# Fitting a minibinder to a RapZ C-terminal domain

The target, a RapZ C-terminal domain-containing protein: MKIKVLSFGFGNGMVDYADYVFDVRCLQNPYWVESLRPKRGTDAEVADYIFSHPESALFFGQALQLVQTAASLAEKKQKELLVVAFGCTGGHHRSVACAERMAGELRKQYDVQVVHRDIDKGDPPAV

The 93-residue starting binder: GSDDDVLASLYLFYSRLLSTAIDFIKAVADDDDDDDDDDDDVRIVIQPGYDDDDDDDDDLIFYLRLSSKKGRSARYRAVFNKKTGSYSIEEIQ

A model of the two together, with the target as the first chain:
């Protein structure tokens, strides 16, 4: 079974084809830290900022357990593809960081593809 | 201290939210409607609530939307009070 882990921004529309959607706007938002704002959830500094907060680590740990259980049950049902999505406002920081970390954990057992739908959207061009 | 108590309560809250979702997944898998296996797929959306009410902003709110292709569905509103560590999870329309 293959797993697709997707990040997106709600500002660019919901993902209707995902089996699991985790809205992570409740997590600590790096946008309000000026040095992190231009970075992305693929940068270690951004991920460290988010997951150093115990509340965010707890939420993610529970999401991982849910997805691992769901993947085990889906595999017994011979499902070929499971789609797990993380959403935040812009799709740059929190959803990207969560998707990368989830993919890293799931690759221990599954073939995982990561797609960051909106990671490069919403940046104004330099004037 | 009280911060440790809130964090422990938050763990319990997320654990209950997870268990609600897992119970739904298992119920769909155990459904007595075994004629067509294609319809066992589920969709689960976990989404924080935006509360515009006089934002004391001290509650963590989640909506849990559960559905299957066979037509089973459930919706829950889960509320965690950050001040007290108390929580509720209730099925909604």
């Amino acid at each position: 079974m293959k797993i697709k882990v997707l990040s997106f921004g709600f500002g660019n529309g919901m993902v209707d084809y995902a089996d699991y959607v985790f809205d992570v706007r409740c997590l600590q938002n790096p946008y309000w830290v000026e040095s992190l704002r231009p970075k992305r959830g693929t940068d270690a500094e951004v991920a460290d900022y988010i997951f150093s907060h115990p509340e965010s680590a707890l939420f993610f740990g529970q999401a991982l357990q849910l997805v691992q259980t769901a993947a085990s049950l889906a595999e017994k049902k011979q499902k070929e593809l499971l789609v797990v999505a993380f959403g935040c406002t812009g799709g740059h920081h929190r959803s990207v960081a969560c998707a990368e970390r989830m993919a890293g954990e799931l690759r221990k057992q599954y073939d995982v593809q990561v797609v960051h739908r909106d990671i490069d959207k919403g940046d104004p061009p330099a004037v | 201290g009280s911060d440790d108590d809130v964090l422990a309560s938050l763990y319990l809250f997320y654990s209950r939210l997870l268990s609600t979702a897992i119970d739904f997944i298992k119920a769909v898998a155990d459904d007595d409607d075994d004629d067509d296996d294609d319809d066992d797929d589920v969709r689960i959306v976990i989404q924080p609530g935006y509360d515009d009410d006089d934002d004391d902003d001290d509650d963590l709110i989640f909506y849990l939307r559960l559905s299957s292709k066979k037509g089973r569905s459930a919706r829950y509103r889960a509320v965690f009070n950050k001040k007290t560590g108390s929580y509720s999870i209730e099925e909604i329309q």

The site had two main parts. The binder's first helix lay along a largely nonpolar target surface that included Leu58, Phe59, Leu66 and Leu73. Its first strand paired, backbone to backbone, with target Asp19, Val21 and Asp23.

All structures and changes in binding were computed, not measured. Each step mutated the template, meaning the best binder up to that point.

## 1. Leu10 to Tyr

Leu10, in the binder's first helix, rested against target Glu55. With Tyr there, predicted binding dropped sharply. No reliable pose emerged, so crowding by the larger ring was only a possible cause.

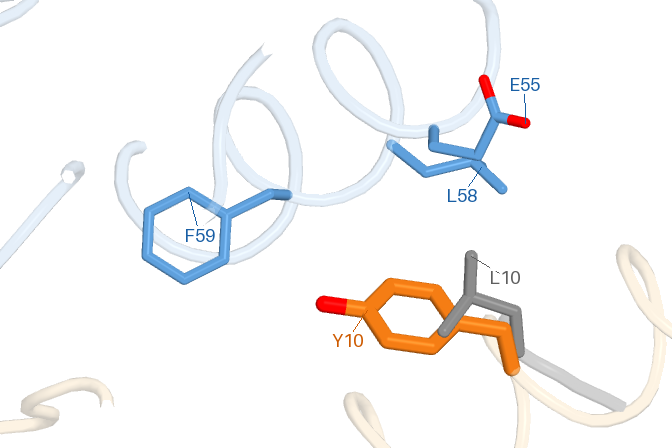
Leu10 to Tyr, laid onto the template's pose near target Glu55, Leu58 and Phe59, with the old side chain gray, the new orange and target residues blue. Each close-up shows one of several predicted models, with close polar atoms joined by dashes; the discussion ignores those that don't recur across predictions.

## 2. Ile25 to Ala, Ala29 to Asp, Ile44 to Val

In the helix, Ile25 touched target Tyr20 and Leu73, and Ala29 grazed Lys77. Strand residue Ile44 paired with target Asp19 and Val21 and touched Tyr20. The variant was predicted to be a far worse binder than the template. Its placement was uncertain, though trimming two nonpolar side chains may have loosened the packing.

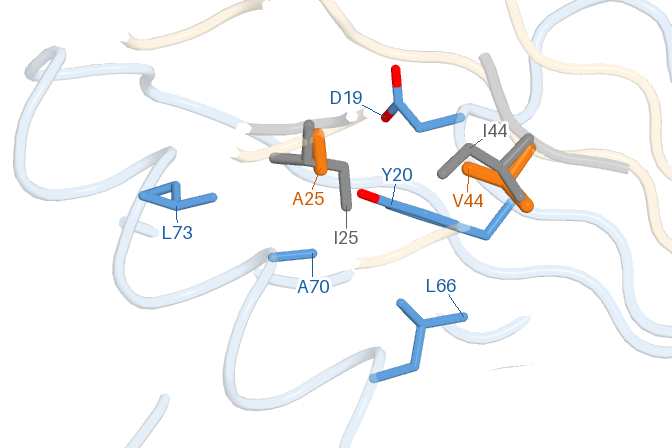
Ile44 to Val and Ile25 to Ala, near target Tyr20, Leu66 and Leu73.

## 3. Ile22 to Phe, Val42 to Gln, Arg43 to His

Helix residue Ile22 met target Leu66 and Thr69. On the strand, Val42 brushed target Asp19 and Tyr20, while Arg43 hydrogen-bonded to the backbone of target Asp16 and Ala18. With these mutations, the binder was expected to bind far worse. There was no dependable pose to explain why.

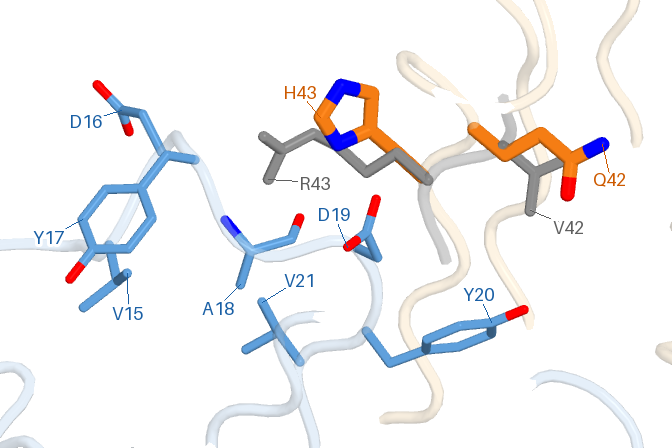
Arg43 to His and Val42 to Gln, beside target Val15 through Val21.

## 4. Asp53 to Tyr

Loop residue Asp53 had no lasting contact with the target. Tyr appeared favorable to modelled binding and entered the template. It formed a backbone hydrogen bond with target Arg25 and lay against Cys26 and Gln28. Since Asp has the same backbone groups, the ring probably helped by settling the loop where that bond could form.

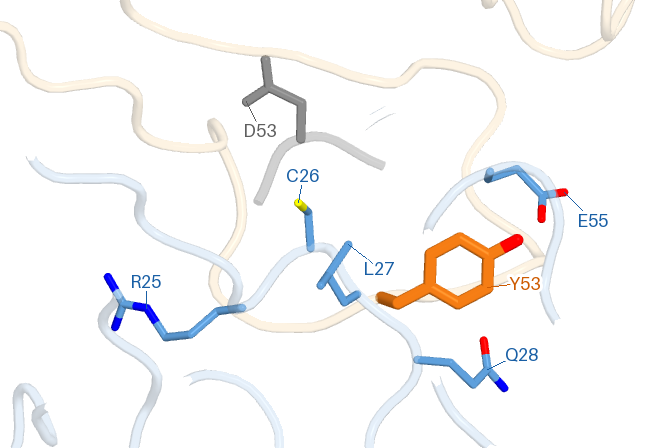
Asp53 to Tyr near target Arg25, Cys26 and Gln28, with the old binder laid onto the new pose.

## 5. Leu7 to Tyr, Lys26 to Arg, Tyr53 to His

In the helix, Leu7 touched target Pro54 and Leu58, and Lys26 grazed Leu73. Tyr53 held the target loop around Arg25. This variant seemed, by prediction, to bind much less strongly than the template. Tyr7 kept the same partners and Arg26 stayed peripheral, but His53 let go of the target, plausibly the main cost.

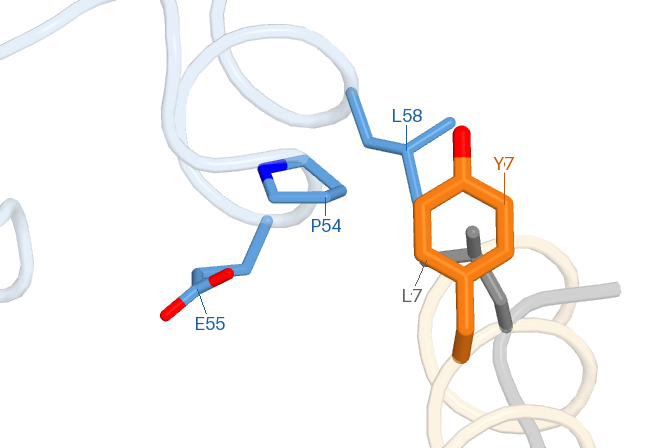
Leu7 to Tyr, beside target Pro54, Glu55 and Leu58.

## 6. Ala21 to Leu, Asp51 to Ile, Phe62 to Leu

Helix residue Ala21 touched target Leu66, loop residue Asp51 skimmed target Arg25 and Thr89, and Phe62, on the second strand, met target Cys26 and Phe59. Computed binding fell steeply. Leu21 kept its partner and Ile51 reached target Cys26, but Leu62 disengaged, and binder Asp52 lost its salt bridge to target Arg94. Either loss could have mattered.

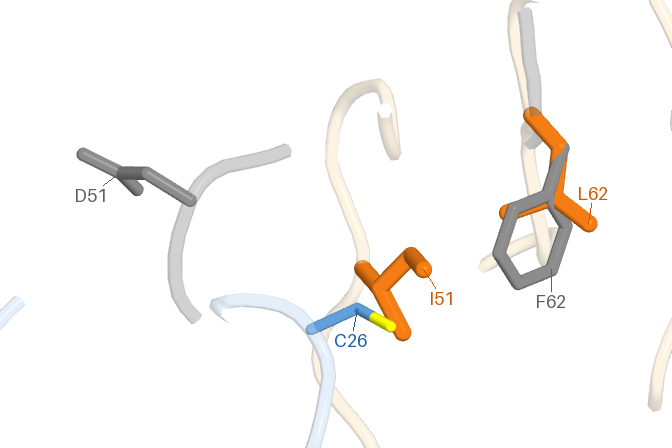
Asp51 to Ile and Phe62 to Leu near target Cys26, with the old binder laid onto the new pose.

## 7. Leu18 to Phe, Ile44 to Val

Helix residue Leu18 lay against target Gln62 and Leu66, while Ile44 paired with the target strand beside Tyr20. The variant was a far better predicted binder and became the template. Phe18 kept those helix contacts and added target Phe22, Phe59 and Ala63, while Val44 preserved the pairing. The ring likely filled a nonpolar hollow between the target's helix and strand, although neither mutation was tested alone.

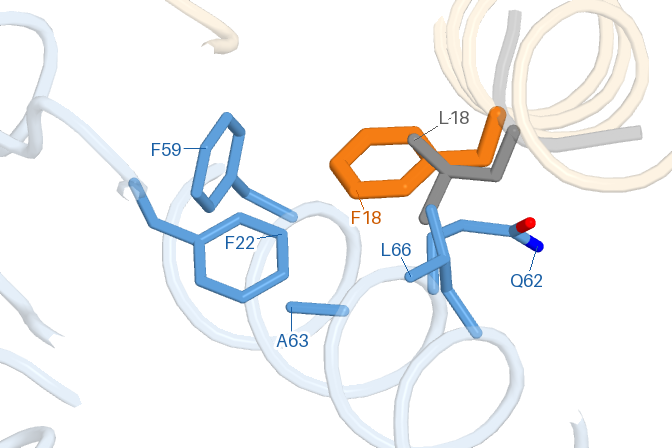
Leu18 to Phe, among target Phe22, Phe59, Gln62, Ala63 and Leu66.

## 8. Ile46 to Val

Strand residue Ile46 paired with target Val21 and Asp23 and touched Phe22. With Val, the binder was expected to bind about equally well, so the template kept Ile. Val46 retained these contacts and also met target Phe59, suggesting that either β-branched side chain suited the strand.

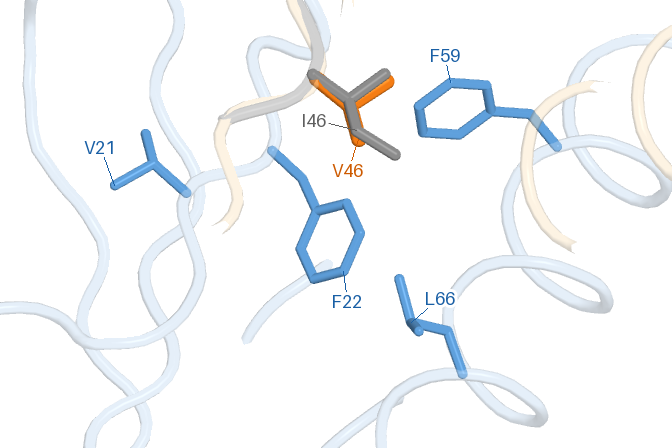
Ile46 to Val, near target Val21, Phe22, Phe59 and Leu66.

## 9. Tyr11 to Gln, Val42 to Glu, Val44 to Asn

Helix residue Tyr11 leaned on target Leu58, and both valines on target Tyr20. The combination looked unfavorable to predicted binding. Gln11 and Asn44 kept their partners, but Glu42 left Tyr20, and the salt bridges from binder Asp40 and Asp41 to target Lys77 and Lys79 disappeared. Polar side chains may have covered the target's ring poorly.

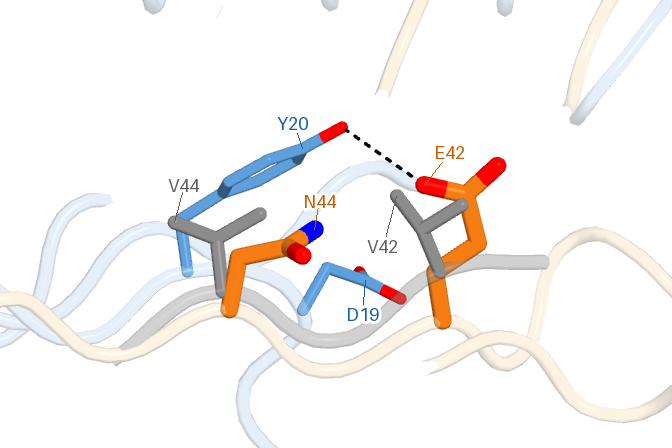
Val44 to Asn and Val42 to Glu, beside target Asp19 and Tyr20.

## 10. Phe18 to His, Asp32 to Thr, Gln47 to His

Phe18 occupied the hollow, loop residue Asp32 had no stable partner, and strand residue Gln47 hydrogen-bonded to target Asp23. As modelled, the variant bound much less strongly. His18 contacted only target Gln65 and Leu66, His47 lost the hydrogen bond, and Thr32 grazed target Lys77. A polar ring probably suited the hollow poorly.

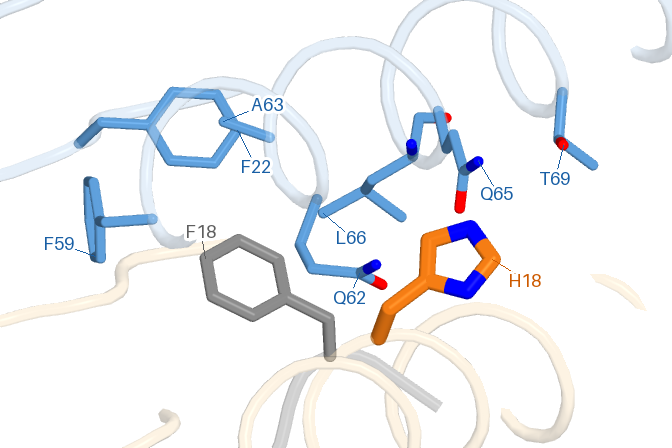
Phe18 to His, near target Phe22, Phe59, Gln65 and Leu66.

## 11. Ile22 to Thr, Tyr50 to Gly, Asp55 to Ala

Ile22 touched target Leu66, while loop residues Tyr50 and Asp55 made no persistent contact. Predicted binding rose, and all three mutations joined the template. Thr22 only brushed target Leu66 and Thr69, and Gly50 and Ala55 stayed unengaged. Binder Asp52 gained packing against target Asn29, but the contacts did not clearly explain the gain.

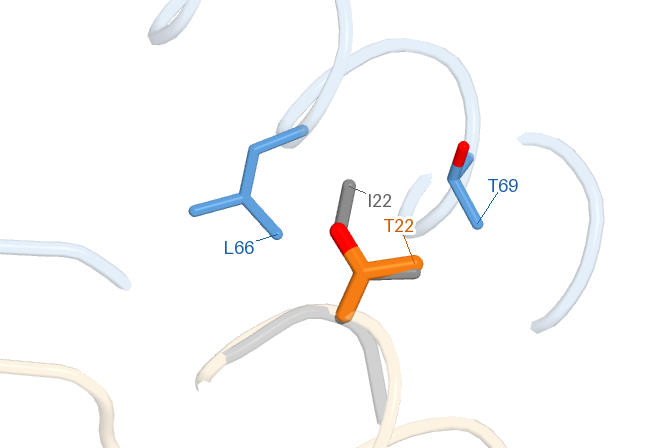
Ile22 to Thr, beside target Leu66 and Thr69.

## 12. Arg43 to Glu, Ile46 to Pro, Asp51 to Glu

Arg43 bonded to the backbone of target Val15, Asp16 and Ala18, Ile46 paired with the target strand, and Asp51 formed a salt bridge with target Arg25. The variant was computed to be a far worse binder. All those bonds vanished, leaving Glu43 against target Val21 and Pro46 against target Asp23. Missing hydrogen-bond donors were a likely cause: proline has no backbone NH, and a carboxylate cannot donate as arginine does.

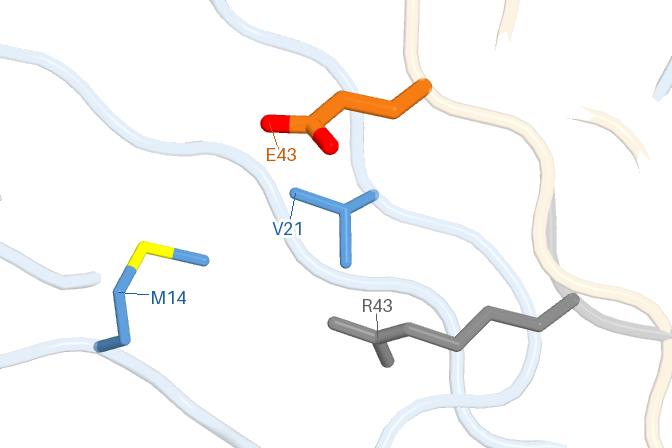
Arg43 to Glu near target Met14 and Val21, with the old binder laid onto the new pose.

## 13. Asp52 to Glu

Loop residue Asp52 hydrogen-bonded to target Asn29 and Trp32 and formed a salt bridge with Arg94. With Glu, the binder was expected to bind about as well, and Asp stayed. Glu52 lost the bond to Trp32 but kept the others, so charge may have mattered more than length.

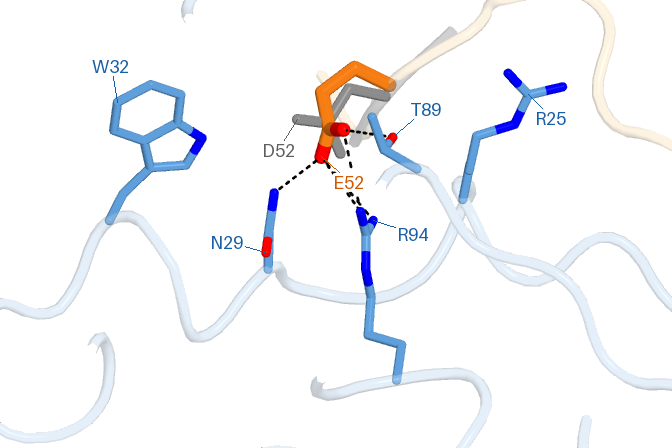
Asp52 to Glu, near target Asn29, Trp32 and Arg94.

## 14. Tyr14 to Ile, Asp32 to Trp, Asp51 to Tyr

Helix residue Tyr14 covered target Leu58 and Phe59, Asp32 grazed target Lys77, and Asp51 paired its charge with target Arg25. The set appeared strongly unfavorable to modelled binding. Ile14 traded target Phe59 for Gln62, Trp32 leaned on Lys77, and Tyr51 replaced the salt bridge with a hydrogen bond. Binder Leu7 and Leu10 also lost packing, suggesting that the helix's start had loosened.

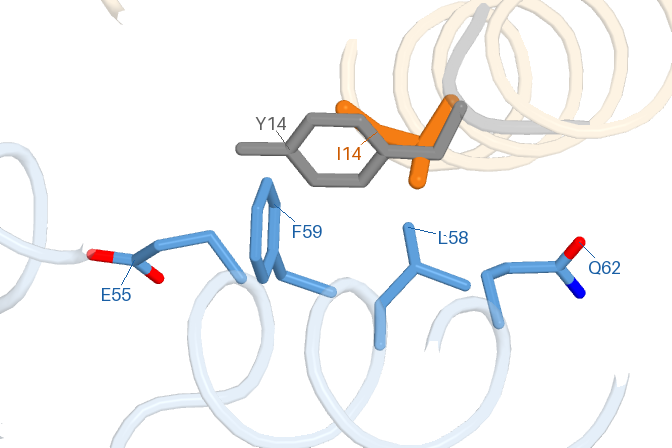
Tyr14 to Ile, near target Leu58, Phe59 and Gln62.

## 15. Pro48 to Ala

Pro48, on the first strand, touched target Asp23, Arg25 and Cys26. The variant was predicted to bind about as strongly as the template, which kept Pro. Ala48 touched only Asp23 but gained a hydrogen bond to it through its own backbone, perhaps offsetting the lost packing.

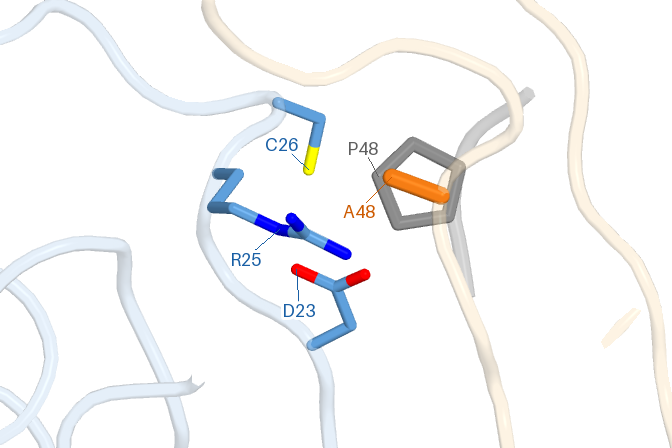
Pro48 to Ala, beside target Asp23, Arg25 and Cys26.

## 16. Thr22 to Asn

Thr22 made only glancing contact with target Leu66 and Thr69. With Asn, computed binding held steady, and Thr remained. Asn22 hydrogen-bonded to Thr69, while binder Asp51 lost its salt bridge. A new bond at the rim may have added little, since water competes for such partners.

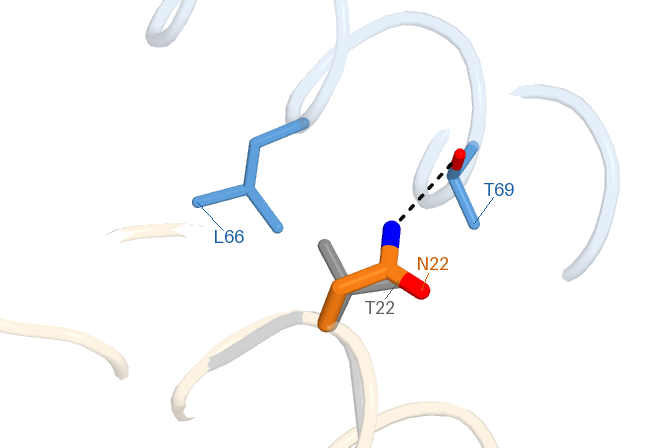
Thr22 to Asn, beside target Leu66 and Thr69.

## 17. Phe18 to Ile, Asp32 to His, Ile46 to Trp

Phe18 sat in the hollow, Asp32 brushed target Lys77, and Ile46 lay against target Phe22. The variant was a far worse predicted binder. Trp46 kept the strand pairing and His32 had no stable partner, while Ile18 reached only target Gln62 and Leu66, as Leu had. An underfilled hollow was a plausible cause, though tryptophan's bulk could have contributed.

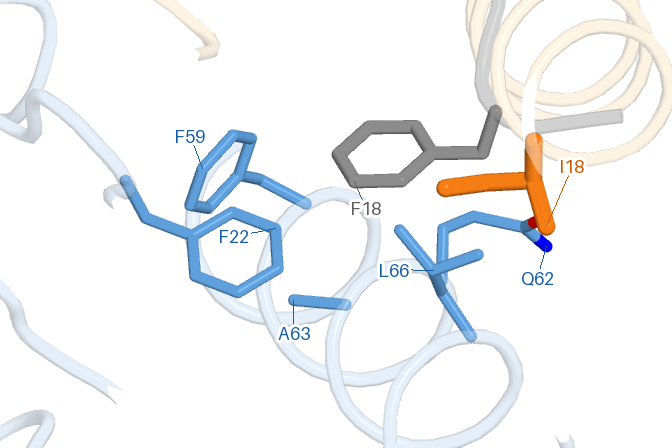
Phe18 to Ile, among target Phe22, Phe59, Gln62, Ala63 and Leu66.

## The final design and what the predictions favored

The best design was the template from step 11: GSDDDVLASLYLFYSRLFSTATDFIKAVADDDDDDDDDDDDVRVVIQPGGDDYDADDDDLIFYLRLSSKKGRSARYRAVFNKKTGSYSIEEIQ

It carried Leu18 to Phe, Ile22 to Thr, Ile44 to Val, Tyr50 to Gly, Asp53 to Tyr and Asp55 to Ala. It was predicted to bind far better than the starting binder, with a confidently modelled interface.

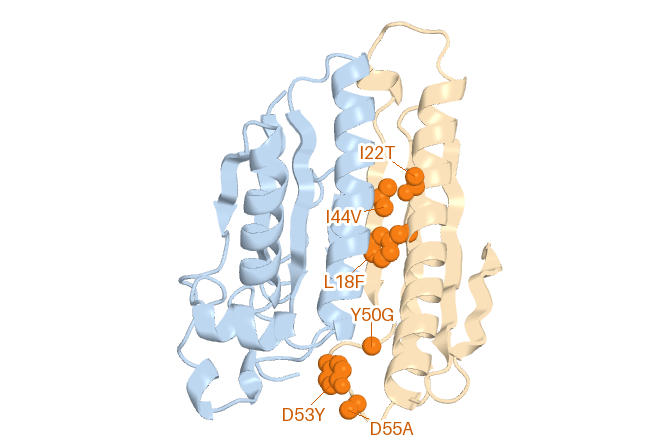
The final complex, with the target pale blue, the binder pale orange and side chains that differ from the start as orange spheres.

On the binder's helix, the predictions favored a nonpolar aromatic ring at position 18, reaching target Phe22 and Phe59, supported by packing from Leu7, Leu10, Tyr14 and Ile25. On its strands, they favored β-branched nonpolar residues at 42, 44 and 46, Arg43 as a donor to the target backbone, and aromatic Phe62. In its loop, they favored Tyr53 against target Cys26 and Gln28, with acidic residues at 51 and 52 facing target Arg25 and Arg94. Binder positions 22, 46, 48 and 52 tolerated modest changes.

The clearest thing to avoid was Tyr at binder position 10, which was tested alone. Evidence from combined mutations also argued, less directly, against His or Ile at 18, Glu or Gln at 42, proline within the paired strand, and giving up the binder's Tyr14, Arg43, Tyr53 or Phe62.